A binder for this site on a transporter from Methylophilus faces a mixed chemical problem. The target's helices offer leucine, isoleucine, alanine and aromatic side chains, while polar groups and exposed loop backbone lie close by. Covering the oily parts can be favorable, but burying a polar group without a partner has a cost.

Target sequence: MTGKQAAFQQMLFEQIPQTKHLGMHIRHMTEDCLTMQGQFDLNKNHLNIVFGGSIAAISITTAWSFLQHRIALAGLHGALVIKQQTVKFLLPIRSDFECIASLHTNEDWAPFLTSYIQRGRARIQVNAQLRCEGKTCATFEGTFVLYQPSESAG

Starting binder, a 76-residue minibinder: EEEEEEEEEDLEISRKLLKEFAKLYIKNNKLEVNEESIEEAFRVFRRNLGSYKPAPKSEKAWSKLFKKVKKELLEE

Co-folded model of the target and the binder:
């Protein structure tokens, strides 16, 4: 685990406290991919499977973290927010799991940056999968917006 | 000759984008405007946008673009 990964992990727990309560730990963080470890015991429901709300929260956070890190690697920053998402629940999750996020397609990256540089606003789709015991148990698709916040809110 | 003229137009579009990116990069990272920070921005630009149209298609074209934009940024 690199020093940059550890710093990002600490920032998540400090600035988004729910990530700590749900037990989100970054396992792997590169330019092209971010993998979040999910803990079954912290996220199970009354049927002893992972709670659907946790799946949604972990998916958004993993996708957001991936994209935030990649934007930072490009030396840029801004306000990053989700516009819309779809989560598909495919199989019950009964043990510790991982959430893996990446771009919908790598071809979207350059237009995303170009729009942000030229217009101060850009949209991009990030995909994620929740995997448990070698199987894809849920999928996430989210559209994120990066914009430059105004000092005067206007 | 026609291909060379099209490449020059592509360089102008890339010049504007590179200049805008470099300014934003230096501002966002709170760097001073100097050769070191500009060259850093150029490396990051090429890594992220180097294969996107209208990017230069040869090392000679990249070098020409970088030299021009660096001069412009240092004169501001």
């Amino acid at each position: 685990m690199t020093g940059k990964q550890a710093a990002f992990q600490q920032m998540l727990f400090e600035q988004i406290p729910q990530t700590k309560h749900l037990g989100m730990h970054i396992r792997h963080m590169t330019e092209d991919c971010l993998t979040m470890q999910g803990q079954f015991d912290l996220n199970k429901n009354h049927l002893n499977i992972v709670f659907g709300g946790s799946i949604a929260a972990i998916s958004i956070t993993t996708a957001w973290s991936f994209l935030q890190h990649r934007i930072a690697l490009a030396g840029l920053h801004g306000a990053l927010v989700i516009k819309q998402q779809t989560v598909k629940f495919l199989l019950p999750i009964r043990s510790d799991f991982e959430c893996i996020a990446s771009l919908h397609t790598n071809e979207d990256w350059a237009p995303f940056l170009t729009s942000y540089i030229q217009r101060g606003r850009a949209r991009i789709q990030v995909n994620a999968q929740l995997r448990c015991e070698g199987k894809t148990c849920a999928t996430f698709e989210g559209t994120f917006v990066l914009y430059q916040p105004s000092e005067s809110a206007g | 000759e026609e291909e060379e003229e099209e490449e020059e137009e592509d360089l102008e579009i890339s010049r504007k984008l590179l200049k805008e990116f470099a300014k934003l990069y230096i501002k966002n990272n709170k760097l001073e405007v100097n050769e070191e920070s500009i060259e850093e921005a150029f490396r990051v630009f090429r890594r992220n946008l180097g294969s996107y149209k209208p990017a230069p298609k040869s090392e000679k074209a990249w070098s020409k673009l970088f030299k021009k934009v660096k001069k412009e940024l240092l004169e501001e």

Nothing here is measured in a lab: every structure and outcome is a computed prediction.

The binder meets the target mainly through its first two helices and the loop after them. Each trial mutates the reference, meaning the best design so far, and is compared with it.

## Trial 1: positions 44 and 48

Q: Do V to W at position 44 and N to V at position 48 leave binding intact?

A: No, predicted binding is severely impaired. On the binder's second helix, V44 rests against target A74, and the bulkier tryptophan spreads across L73, A74 and G75. Binder N48 hydrogen-bonds to target W109 and touches L113, whereas valine meets only A74. Crowding or the lost contacts could be responsible.

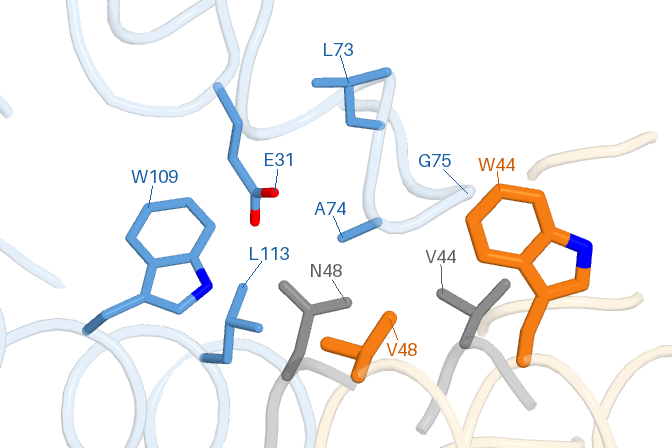
V to W at 44 and N to V at 48 near target A74, W109 and L113, with old side chains gray, new ones orange and target residues blue. These views use one predicted model apiece and draw its polar contacts as dashes; the text goes by what most predictions agree on, which may be fewer bonds.

## Trial 2: positions 20 and 49

Q: If we swap E to D at position 20 and L to D at position 49, does the binder hold on any differently?

A: Yes, its predicted hold is far weaker. Position 20, on the first helix, only grazes the target either way. Binder L49, on the second, lies against target A110 and L113, but aspartate makes no lasting contact and the binder shifts. A charge probably suits this nonpolar patch poorly.

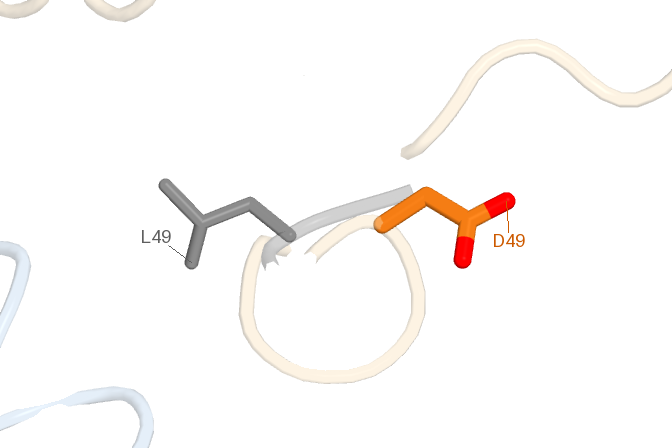
L to D at 49, with the old binder overlaid on the new pose and no target residue near enough to draw.

## Trial 3: positions 47 and 49

Q: Which direction does binding move with R to I at position 47 and L to K at position 49?

A: Sharply downward, in the prediction. Binder R47 only brushes target E31, and isoleucine finds A74 instead. Lysine at 49 loses the leucine's contacts, the pose moves, and binder L17 leaves the target. Both charges fare badly at 49, though neither is tested alone.

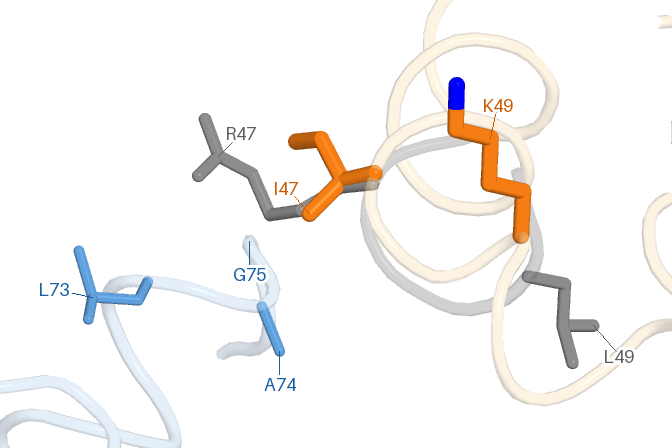
R to I at 47 and L to K at 49 with target L73, A74 and G75, the old binder overlaid on the new pose.

## Trial 4: positions 28 and 44

Q: Do N to Q at position 28 and V to I at position 44 leave binding intact?

A: Yes, and predicted binding improves. Binder N28, on the first helix, simply touches target H77. Glutamine keeps that contact and, one carbon longer, hydrogen-bonds to the H77 backbone and to Y116. Isoleucine at 44 stays against target A74. The new bonds are a plausible cause, and both mutations enter the reference.

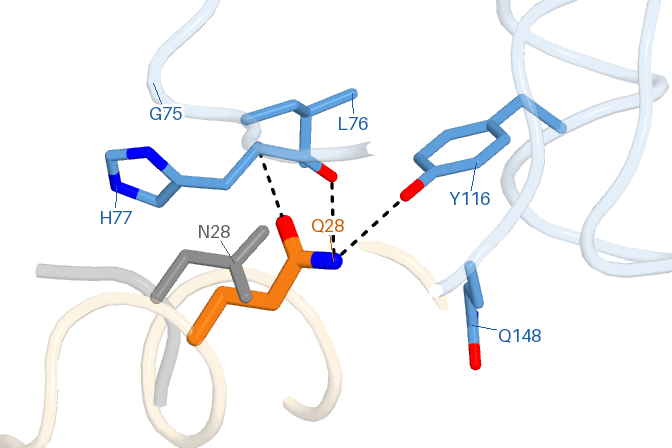
N to Q at 28 beside target H77 and Y116.

## Trial 5: positions 24 and 28

Q: With L to F at position 24 and Q to N at position 28, does the binder hold on any differently?

A: Yes, it is predicted to lose much of its hold. Binder L24 nestles among target L76, Y116 and I117, and phenylalanine also reaches Q148. Asparagine at 28 keeps the backbone bond to target H77 but loses the bond to Y116. Binder L17 also comes away from the target.

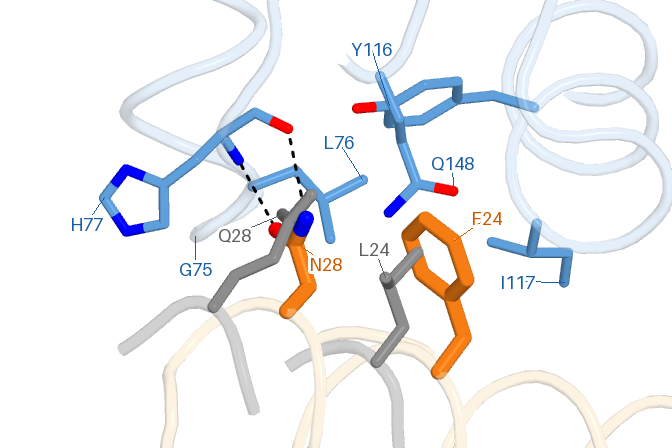
L to F at 24 and Q to N at 28 near target L76, H77, Y116 and I117.

## Trial 6: position 24

Q: Which direction does binding move with L to F at position 24 alone?

A: Downward, as modelled. The ring again adds target Q148, but binder L17 loses target T114 and binder F21 loses target L76, suggesting that the extra bulk unseats its neighbors. The drop is smaller than in trial 5, which supports glutamine over asparagine at 28.

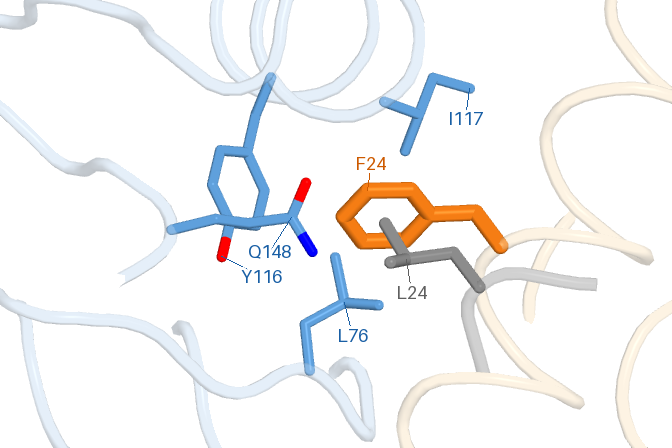
L to F at 24 among target L76, Y116, I117 and Q148.

## Trial 7: positions 21 and 52

Q: Do F to M at position 21 and Y to F at position 52 leave binding intact?

A: No, expected binding suffers badly. Binder F21 spans target L76 and I117, while flexible methionine keeps only I117. In the binder's loop, position 52 trades target A110 and P111 for L113, and binder L49 loses its contacts. Either mutation could drive this rearrangement.

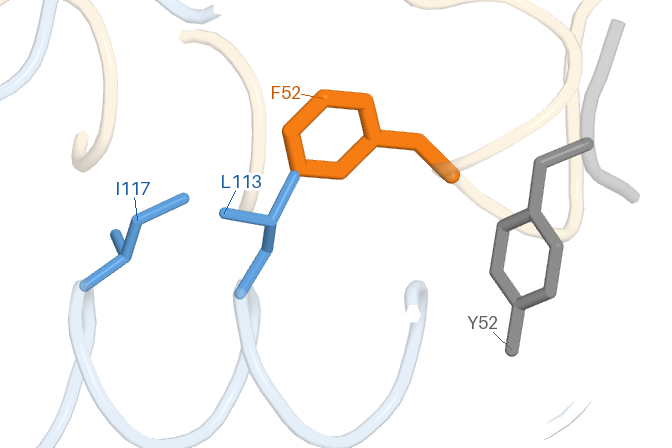
Y to F at 52 near target L113 and I117, with the old binder overlaid on the new pose.

## Trial 8: position 20

Q: If we swap E to D at position 20, does the binder hold on any differently?

A: Not really; the prediction is about the same, and the reference stays. Both acids merely skim target I117 and Q118. Binder N48 loses its bond to target W109 without evident cost. This result points to position 49 as the likelier problem in trial 2.

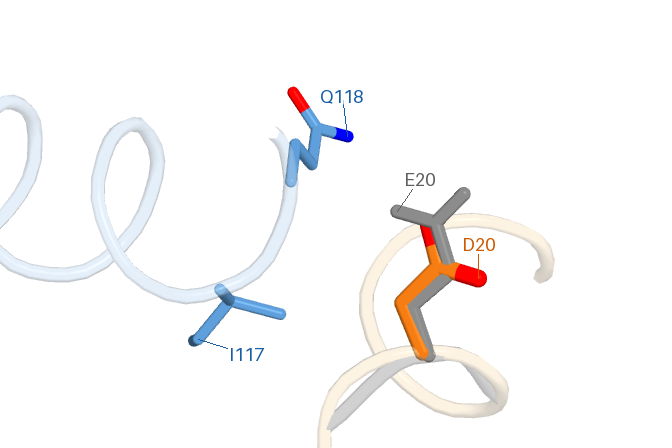
E to D at 20 beside target I117 and Q118.

## Trial 9: position 49

Q: Which direction does binding move with L to V at position 49?

A: The prediction moves downward. Valine is nonpolar but shorter, and loses leucine's contacts with target A110 and L113. A salt bridge that the reference makes between binder R47 and target E31 also goes. Position 49 seems to need reach as well as hydrophobicity.

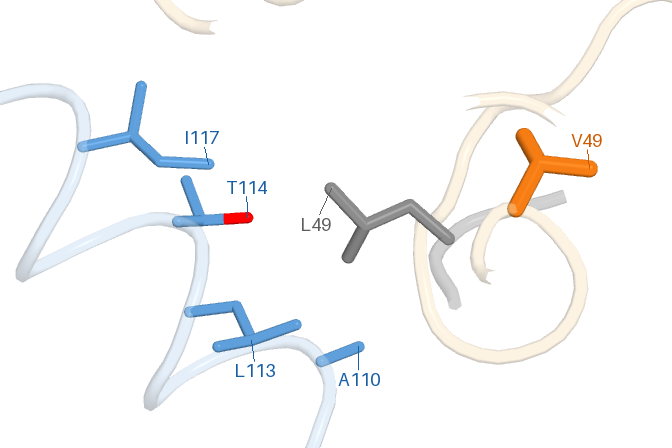
L to V at 49 facing target A110 and L113.

## Trial 10: position 27

Q: Does K to E at position 27 leave binding intact?

A: Yes, predicted binding is essentially untouched. Neither side chain at this first-helix position settles against the target, which probably explains why reversing the charge matters so little. The reference keeps lysine.

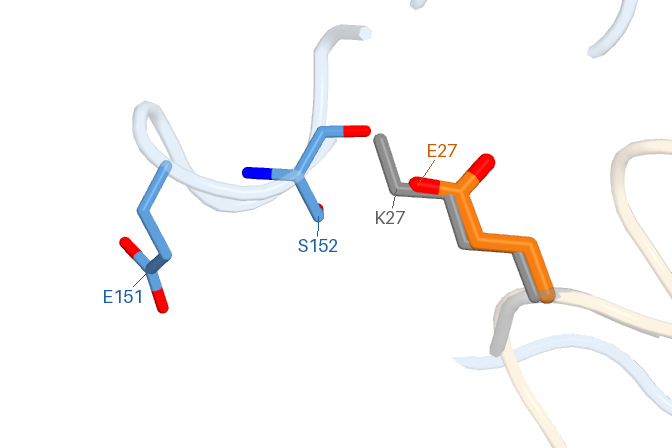
K to E at 27 with target E151 and S152.

## Trial 11: positions 44 and 48

Q: If we swap I to M at position 44 and N to R at position 48, does the binder hold on any differently?

A: Yes, the computed hold weakens. Methionine still touches target A74. Arginine gives up target W109 and L113 for a salt bridge with E31 and a hydrogen bond to the L73 backbone. Meanwhile binder R47 loses its own bridge to E31, so the new one may be only an exchange.

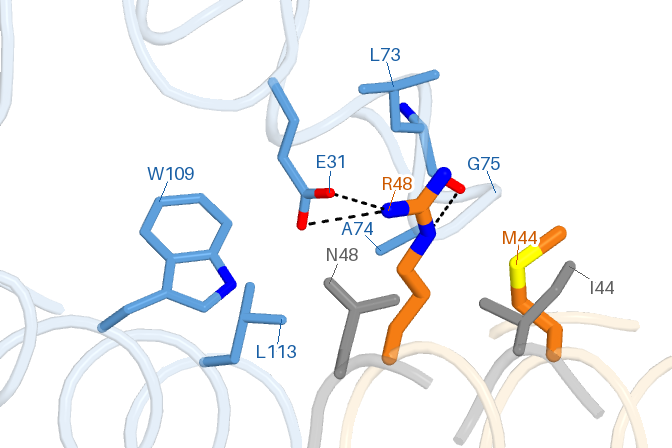
I to M at 44 and N to R at 48 near target E31, L73, A74 and W109.

## Trial 12: positions 17 and 47

Q: Which direction does binding move with L to I at position 17 and R to M at position 47?

A: Steeply downward, by prediction. Binder L17, on the first helix, fits against target T114, I117 and Q118, whereas isoleucine, branching closer to the backbone, hardly reaches them. Uncharged methionine at 47 forfeits the salt bridge to target E31. Both losses may contribute.

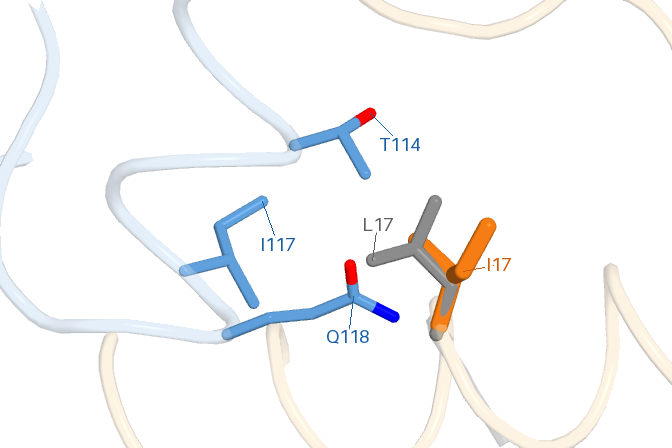
L to I at 17 facing target T114, I117 and Q118.

## Trial 13: positions 27 and 52

Q: Do K to A at position 27 and Y to F at position 52 leave binding intact?

A: No, modelled binding is impaired. Position 27 stays clear of the target. Binder Y52 leans on target A110 and P111, but without its hydroxyl the ring only grazes A110. Since 27 tolerates a charge reversal, 52 is the likelier cause, though it is not isolated.

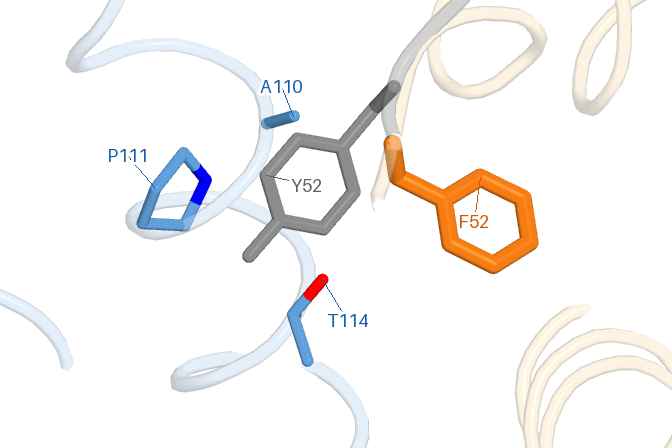
Y to F at 52 beside target A110, P111 and T114.

## Trial 14: position 17

Q: If we swap L to A at position 17, does the binder hold on any differently?

A: Yes, its expected hold is far weaker. Alanine's methyl group makes no lasting contact with target T114, I117 or Q118. With nothing else mutated, this marks the leucine as a likely anchor.

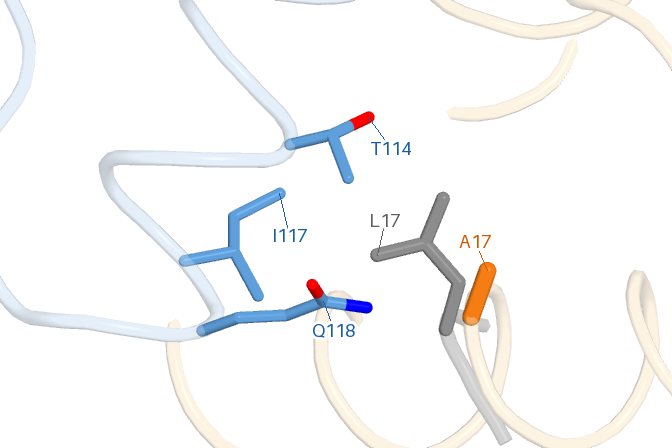
L to A at 17 opposite target T114, I117 and Q118.

## Trial 15: position 49

Q: Which direction does binding move with L to F at position 49?

A: Upward, in the prediction. Phenylalanine keeps target A110 and L113 and extends to I117, while binder E20 gains a hydrogen bond to target Q118. Unlike position 24, this spot appears to have nonpolar space for a ring to fill. F49 joins the reference.

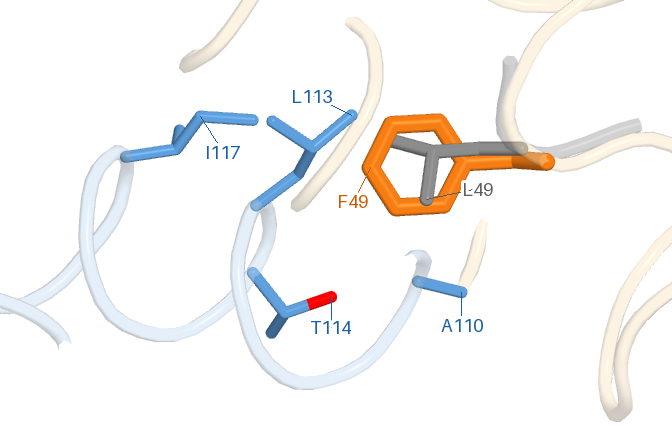
L to F at 49 against target A110, L113 and I117.

## Trial 16: positions 14 and 48

Q: Do S to M at position 14 and N to Q at position 48 leave binding intact?

A: Yes, and computed binding improves. Neither residue at 14 engages the target. Glutamine at 48 preserves the bond to target W109 and the contact with L113, and also touches A74. That added reach may help, but methionine could also stabilize the binder's first helix. Both are carried forward.

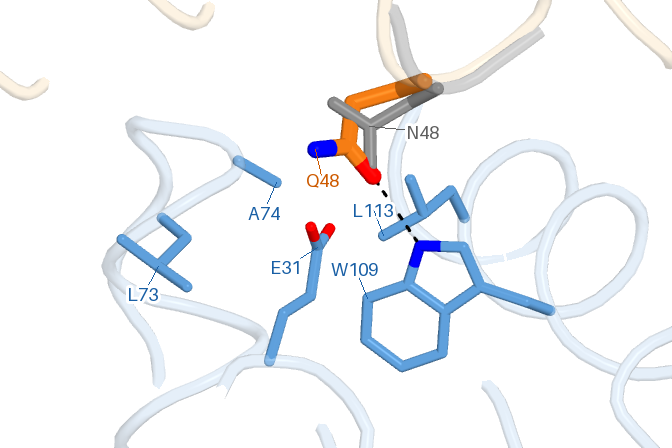
N to Q at 48 among target A74, W109 and L113.

## Trial 17: position 29

Q: If we swap N to Y at position 29, does the binder hold on any differently?

A: Yes, the predicted hold drops greatly. Binder N29, late in the first helix, hydrogen-bonds to the backbone of target G75. Tyrosine loses that bond, instead lying across G75 and H77 and bonding to H77. A compact amide apparently suits this loop better than a broad ring.

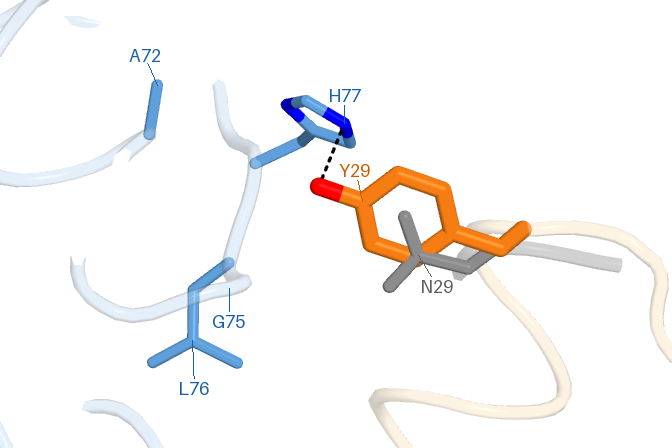
N to Y at 29 beside target G75 and H77.

## Trial 18: positions 21 and 25

Q: Which direction does binding move with F to E at position 21 and Y to E at position 25?

A: Far downward, as predicted, and the binder can no longer be placed reliably. In the reference, binder F21 covers target L76 and I117, and binder Y25 rests on target G75. Two glutamates probably cannot replace that aromatic surface and would be costly to bury.

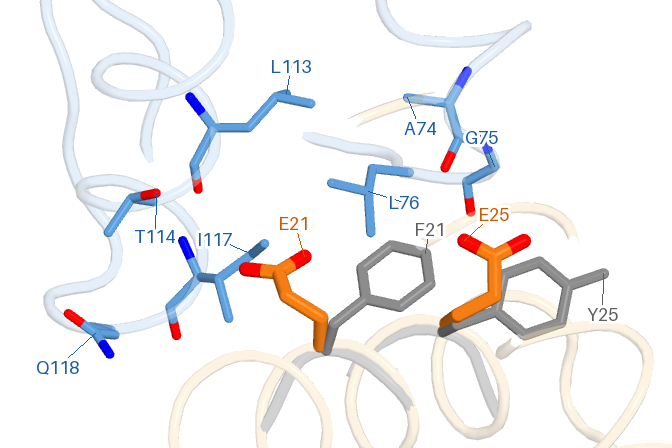
F to E at 21 and Y to E at 25 near target G75, L76 and I117, with the variant overlaid on the earlier design's pose.

## What this target wants

The best design comes from trial 16 and carries M14, Q28, I44, Q48 and F49. Its interface is modelled with confidence, and its predicted binding is far better than the starting binder's.

Final sequence: EEEEEEEEEDLEIMRKLLKEFAKLYIKQNKLEVNEESIEEAFRIFRRQFGSYKPAPKSEKAWSKLFKKVKKELLEE

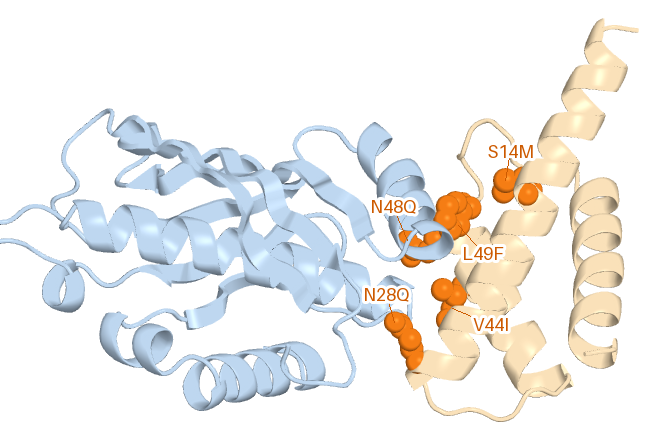
The final complex, with the target pale blue, the binder pale orange and side chains that differ from the start as orange spheres.

The predictions favor a closely fitted nonpolar core around target L76, A110, L113 and I117. On the binder, this means leucine at 17 and 24 and phenylalanine at 49. F21, Y25, I44 and Y52 complete that surface, although they are tested only in pairs of mutations.

Around the core, the predictions favor amides of the right length: Q28 for target Y116 and the H77 backbone, N29 for the G75 backbone and, less certainly, Q48 for W109. Binder R47 is probably worth keeping, while positions 20 and 27 tolerate the single swaps tried.

They disfavor smaller side chains at 17 or 49, rings at 24 or 29, and charges in the core. Extra contacts alone are a poor guide, since a larger side chain seems to help only where it leaves the existing fit undisturbed.